The binder covered a surface of the CENP-V/GFA domain-containing protein from Burkholderiales formed mostly by strands and loops, including the C-terminal tail. This surface mixed aromatic and aliphatic side chains with charged ones.

Target sequence: MKPLLAGGCLCGAVHYSVKDEFIYALNCHCSNCRRATGSAFKPFAGIERDKLCITQGKDNLLIFGDERASHDVHCKTCGSLMFSVVRHGEFVHVTLGTLTDTPTIRPTAHIFVGSKAAWHAITDQLPQHEEFD

The binder was a nanobody (VHH) with this starting sequence: QWQLVESGGGLVQAGGSLRLSCTASGFTRRPSLMGWYRQTAGNEREWVALIFFSGKTYYADSVKGRFTISRDNAKNTVYLQMNSLKPEDTAVYYCTAVIASDRSRDEYYYWGQGTPVTVSS

Residues are numbered sequentially along each chain, not by an antibody scheme. All structures and binding effects below were computed rather than measured and, however plausible, remain predictions. Each mutant was made from, and compared with, the best design so far.

## Mutant 1: F52N

In the binder's CDR2, Phe52 lay against the target's Tyr24, Phe132 and Asp133. Replacing it with asparagine was predicted to weaken binding greatly. The mutant could not be placed reliably on the target, probably because a small amide cannot replace a ring among aromatic neighbours.

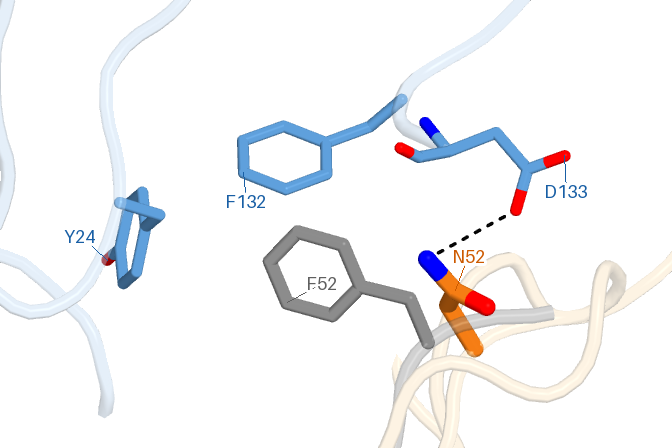
F52N, with the old side chain in gray, the new one in orange, and target residues Tyr24, Phe132 and Asp133 in blue. Dashes in these pictures mark polar contacts in a single prediction; the text follows the consensus of the predictions, so the two can differ.

## Mutant 2: Y58T

Threonine replaced CDR2 Tyr58, which rested on the target's Ile23 and Tyr24. The predicted effect was strongly negative, and no dependable binding arrangement emerged. Threonine keeps a hydroxyl but is likely too short to cover this hydrophobic patch.

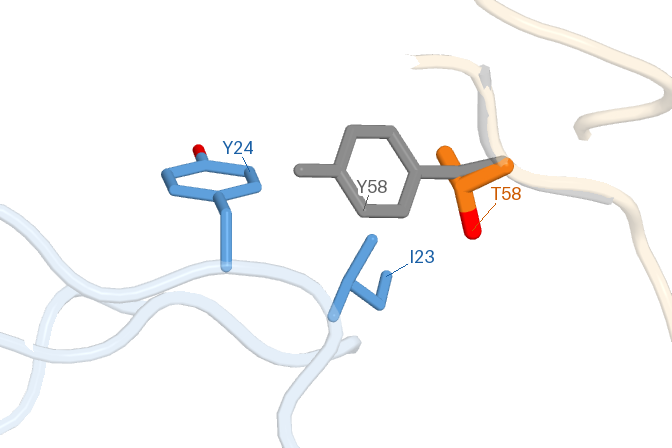
Y58T laid onto the earlier design's pose, with target residues Ile23 and Tyr24.

## Mutant 3: R30P

Arg30 in CDR1, which had no consistent target contact, was changed to proline. This mutant was expected to be a much weaker binder, and its position on the target was uncertain. Direct contacts did not explain the loss, although proline may have restricted the loop's shape.

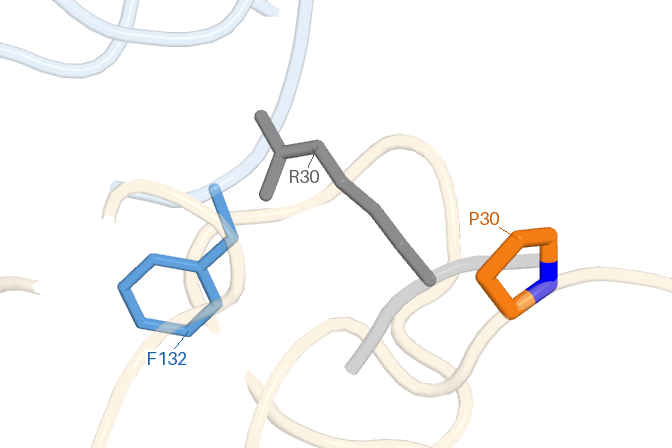
R30P, with target residue Phe132.

## Mutant 4: Y109L

CDR3 Tyr109 lay against the target's Arg87 and His88 and hydrogen-bonded to its Glu90. With leucine there, the predicted effect was neutral, and the starting design was retained.

Leucine touched only Arg87. The binder's Tyr37 also lost its hydrogen bond to Glu90, while the backbone of its Glu107 gained one to target Ser70. Nonpolar contact with Arg87 may have been sufficient here.

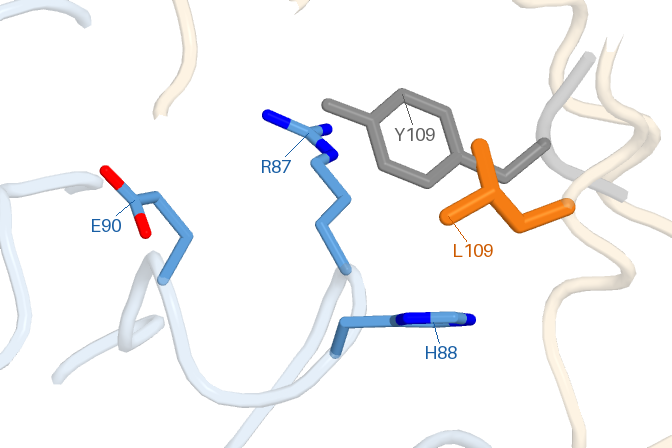
Y109L, with target residues Arg87, His88 and Glu90.

## Mutant 5: R103G

Glycine replaced CDR3 Arg103, which had no lasting contact with the target. The edit was predicted to strengthen binding and was carried forward.

The Gly103 backbone hydrogen-bonded to target His93. Nearby, binder Asp102 exchanged the target's Phe112 and Ser115 for contact and a hydrogen bond with Asn32. Binder Ala100 also left Phe112, and binder Lys56 settled against target Asp133. Removing a bulky side chain probably let the loop reseat with its backbone against the target.

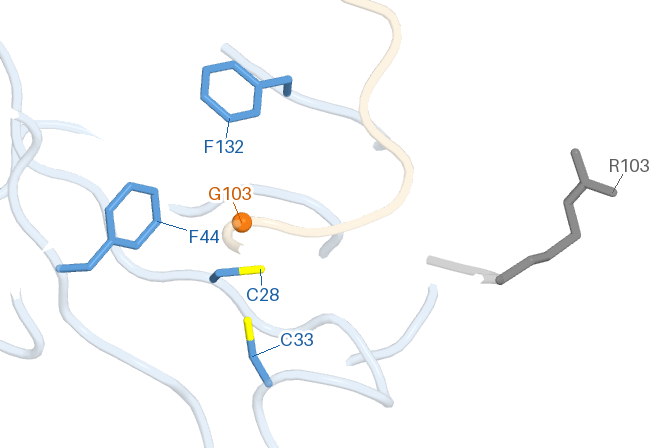
R103G, with the old binder laid onto the new pose, and target residues Cys28, Cys33, Phe44 and Phe132.

## Mutant 6: K56L

Lys56 in CDR2 hydrogen-bonded to target Thr108 and lay along target Asp133, forming a salt bridge. Substituting leucine had a negative predicted effect. Leucine found no steady partner, and binder Ser54 lost its close contact and backbone hydrogen bond with Asp133. The acidic terminus appeared to favor a positively charged hydrogen-bond donor.

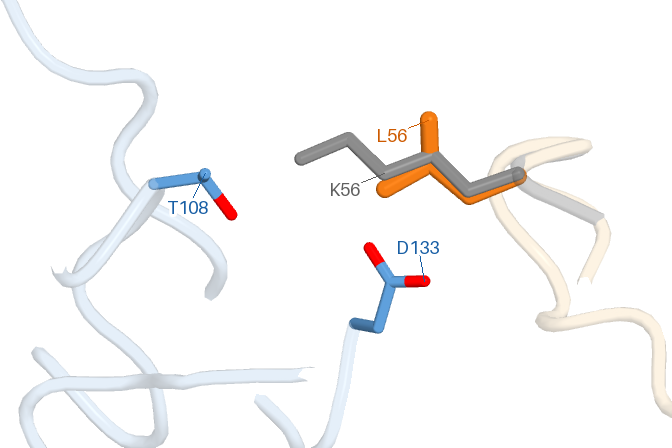
K56L, with target residues Thr108 and Asp133.

## Mutant 7: Y109Q

The binder's Tyr109, touching target Arg87, His88 and Glu90 and hydrogen-bonded to the last, became glutamine. A weaker binder was expected. Only the Arg87 contact remained, while binder Val98 lost touch with Arg87 and binder Arg29 lost its salt bridge to target Glu131. Since leucine had been tolerated with the same partner, glutamine's polarity was a likelier cause than the missing ring.

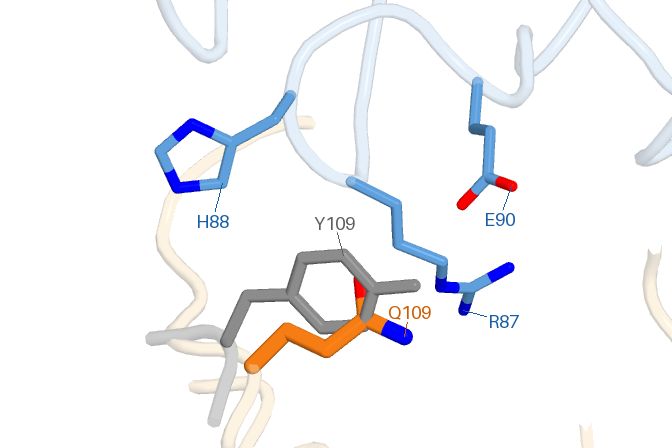
Y109Q, with target residues Arg87, His88 and Glu90.

## Mutant 8: L50K

Lysine was placed at CDR2 position 50, where leucine contacted target Phe91. The predicted effect was large and negative. Lysine still reached Phe91, and binder Glu107 gained contact with target Arg87, but the binder's Ser54 and Lys56 lost some of their hold on target Asp133. Burying a charge against an aromatic patch was probably costly and may have disturbed the rest of CDR2.

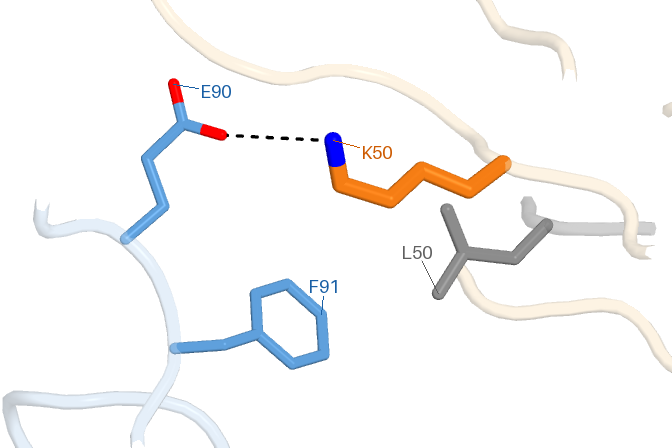
L50K, with target residues Glu90 and Phe91.

## Mutant 9: V98I

Val98 in CDR3 sat against target Arg87. Isoleucine, just one carbon larger, was predicted to weaken binding sharply. It held no consistent target contact; binder Tyr37 also separated from target Glu90, and binder Arg30 lost a salt bridge it had by then formed with target Glu131. The extra bulk may have shifted a closely fitted region.

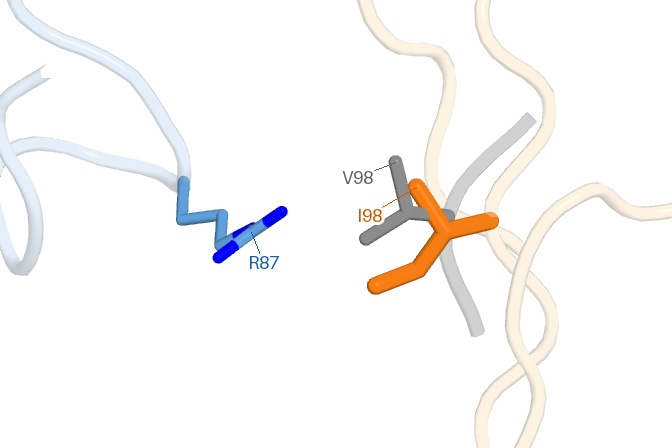
V98I, with target residue Arg87.

## Mutant 10: F52I

Isoleucine replaced the binder's Phe52, whose ring met the target's Tyr24, Phe132 and Asp133. The mutant was expected to be a far weaker binder, and no reliable complex was obtained. Hydrophobicity alone seemed insufficient, as a branched chain lacks the reach and flat face of the ring.

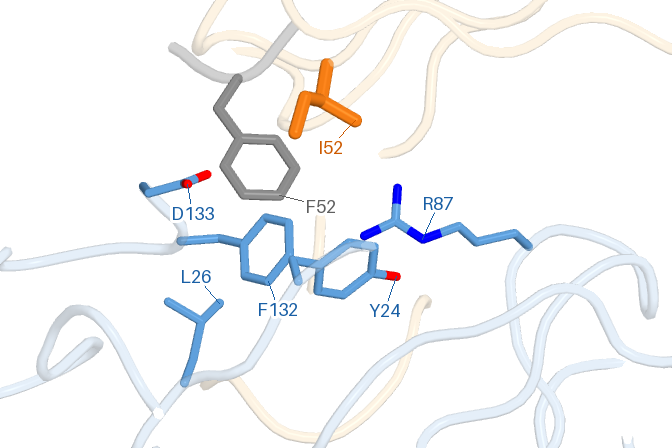
F52I, with target residues Tyr24, Leu26, Arg87, Phe132 and Asp133.

## Mutant 11: S32T

CDR1 Ser32, in contact with target Phe132, was changed to threonine. The predicted effect was strongly negative.

Threonine still touched Phe132, but contacts changed widely. The binder's Leu33 and Glu107 came against target Arg87, and its Tyr37 switched hydrogen-bond partner from target Glu90 to the Arg87 backbone. Binder Arg29 lost its salt bridge to target Glu131, and binder Trp47 its hydrogen bond to target Glu48. Accommodating the added methyl group may have displaced the nanobody.

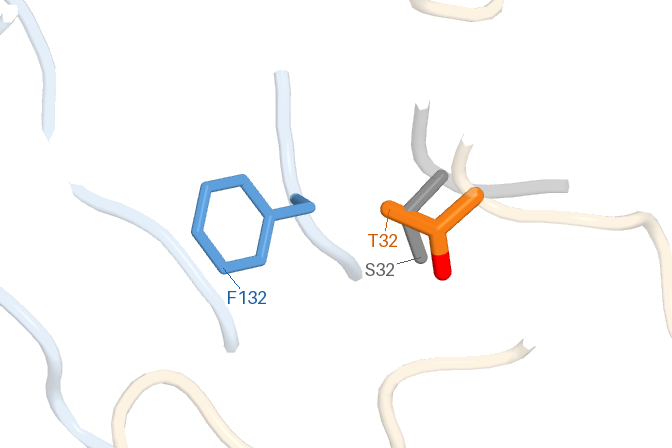
S32T, with target residue Phe132.

## Mutant 12: L33I

Leu33 in CDR1 only grazed the target's Arg87 and Phe132. The isoleucine mutant was expected to be a stronger binder and became the best design so far, carrying L33I+R103G. Ile33 made firmer contact with Phe132, with no changes elsewhere. Moving the branch closer to the backbone likely fitted the same nonpolar volume better to the ring.

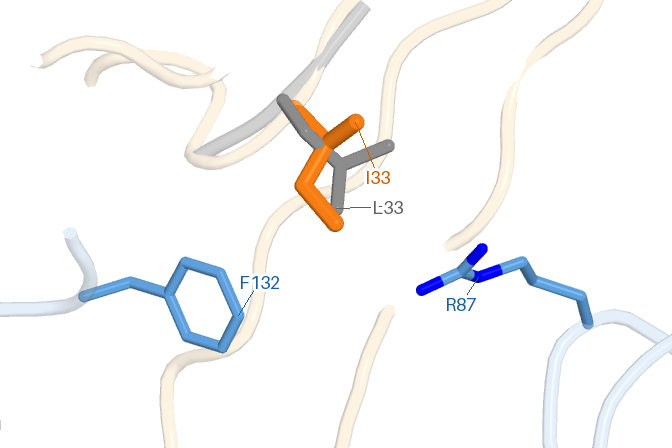
L33I, with target residues Arg87 and Phe132.

## Mutant 13: F52L

The binder's Phe52, still against target Tyr24, Phe132 and Asp133, became leucine. This was predicted to weaken binding greatly.

Leucine kept only Asp133, with which binder Ser54 and Lys56 lost interactions, and binder Tyr37 lost its hydrogen bond to target Glu90. New contacts, including a salt bridge from binder Asp61 to target Lys51, did not compensate. Together with the asparagine and isoleucine mutants, this suggested a need for an aromatic ring spanning Tyr24 and Phe132.

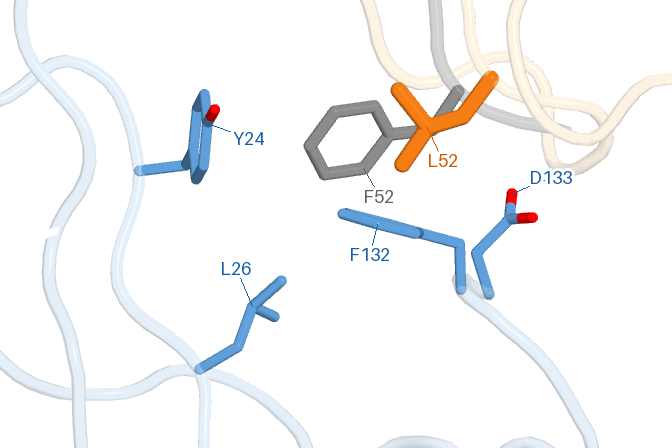
F52L, with target residues Tyr24, Leu26, Phe132 and Asp133.

## Mutant 14: R30P

Proline was introduced at binder position 30 of the L33I+R103G design, where arginine lay against target Glu131 in a salt bridge. The predicted effect was negative. Proline had no regular partner, binder Lys56 lost its interactions with target Asp133, and binder Asp102 eased away from target Asn32. The lost charge pair may have contributed, but the earlier penalty without that bridge also pointed to a backbone effect.

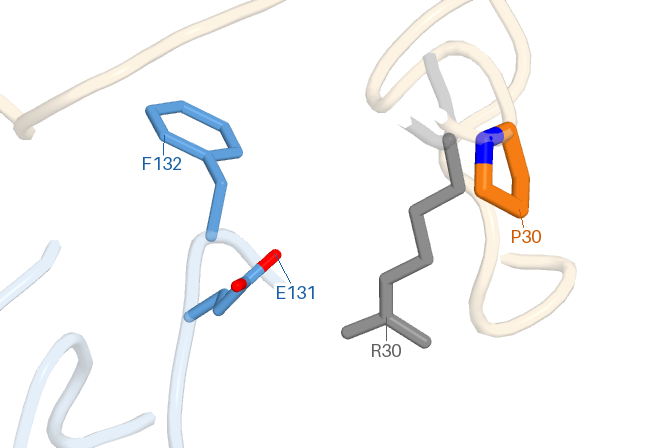
R30P, with target residues Glu131 and Phe132.

## Mutant 15: Y109Q

In the same background, glutamine replaced binder Tyr109, which contacted target Arg87, His88 and Glu90. The edit was predicted to weaken binding. Glutamine again reached only Arg87, and binder Asp61 came close to the like-charged target Glu21. That repulsion may have added to the cost of a polar side chain at this position.

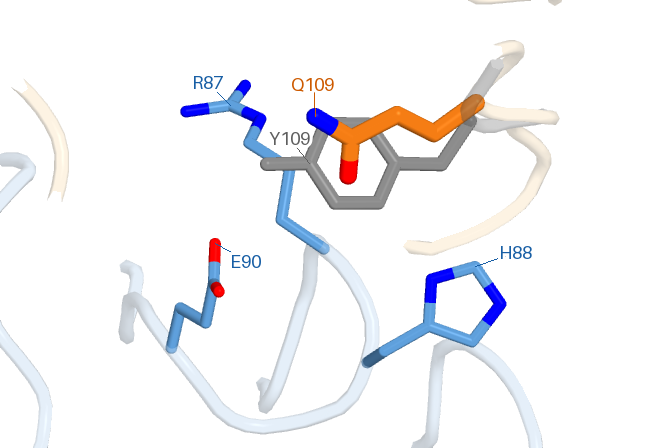
Y109Q, with target residues Arg87, His88 and Glu90.

## Mutant 16: S104G

CDR3 Ser104, whose backbone hydrogen-bonded to target His93, was reduced to glycine. The predicted effect was positive, and the edit was kept.

Gly104 only brushed the target's Cys33, Lys42, Asp72, Ser84, Val86 and His93, while binder Asp106 gained a hydrogen bond to target Asn32. The benefit was probably indirect, with a more flexible backbone letting neighbouring residues settle.

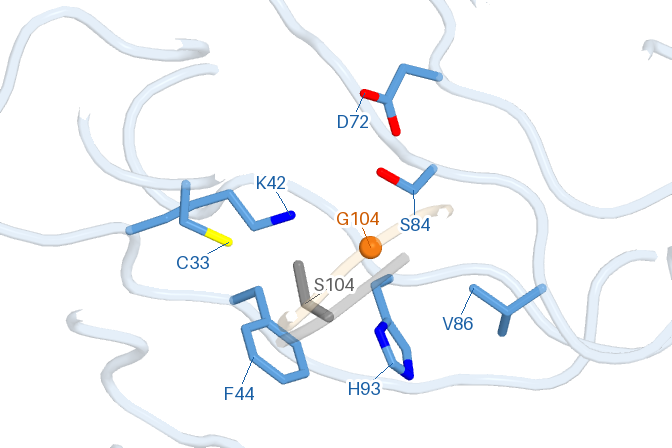
S104G, with target residues Cys33, Lys42, Phe44, Asp72, Ser84, Val86 and His93.

## Mutant 17: Y109F

This edit removed the hydroxyl of binder Tyr109, which touched target Arg87, His88 and Glu90 and hydrogen-bonded to Glu90. Predicted binding was essentially unchanged, and tyrosine was retained. Phenylalanine stayed against Arg87 and His88, but neither it nor binder Tyr37 hydrogen-bonded to Glu90. As with leucine, those bonds appeared dispensable when the side chain was hydrophobic.

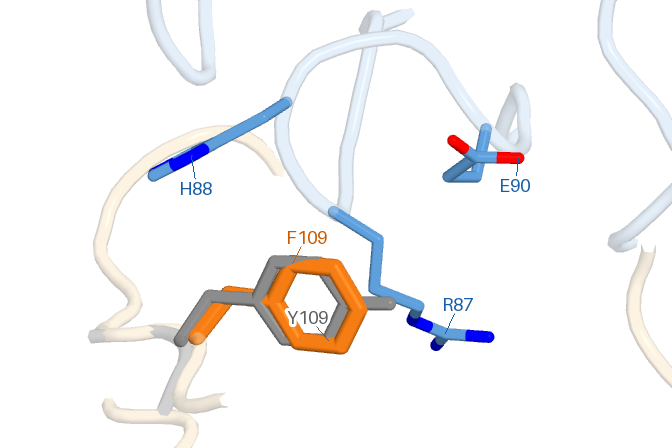
Y109F, with target residues Arg87, His88 and Glu90.

## Final design and target preferences

The best design overall was mutant 16, carrying L33I+R103G+S104G. It was expected to be a much stronger binder than the starting design, and its interface was modelled with confidence.

Final sequence: QWQLVESGGGLVQAGGSLRLSCTASGFTRRPSIMGWYRQTAGNEREWVALIFFSGKTYYADSVKGRFTISRDNAKNTVYLQMNSLKPEDTAVYYCTAVIASDGGRDEYYYWGQGTPVTVSS

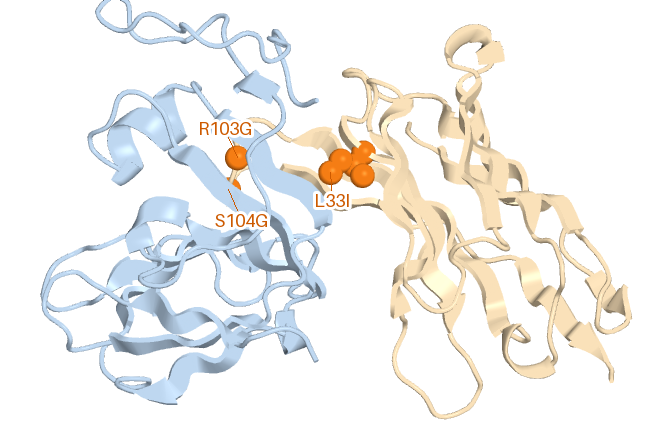
The final complex, with the target in pale blue, the binder in pale orange, and the side chains that differ from the start as orange spheres.

The predictions favored a close hydrophobic fit around the target's Ile23, Tyr24, Phe91 and Phe132. On the binder, this meant aromatic rings at positions 52 and 58, nonpolar leucine at 50 and isoleucine at 33. The target's acidic tail was matched by positive charge, with binder Lys56 at Asp133 and binder Arg30 at Glu131, supported by CDR2 backbone hydrogen bonds. The framework residues Tyr37 and Trp47 also contacted the target but were not varied.

In CDR3, the predictions favored glycine at 103 and 104, which apparently let the loop settle near the target's Asn32 and His93. Binder position 109 accepted tyrosine, phenylalanine or leucine against target Arg87, but fared worse with polar glutamine.

The other binder changes that the predictions argued against were removing the ring at 52 or 58, placing a charge at 50, making 56 nonpolar and putting proline at 30. Ser32 and Val98 were best left at their size, since one added carbon at either was predicted to weaken binding greatly.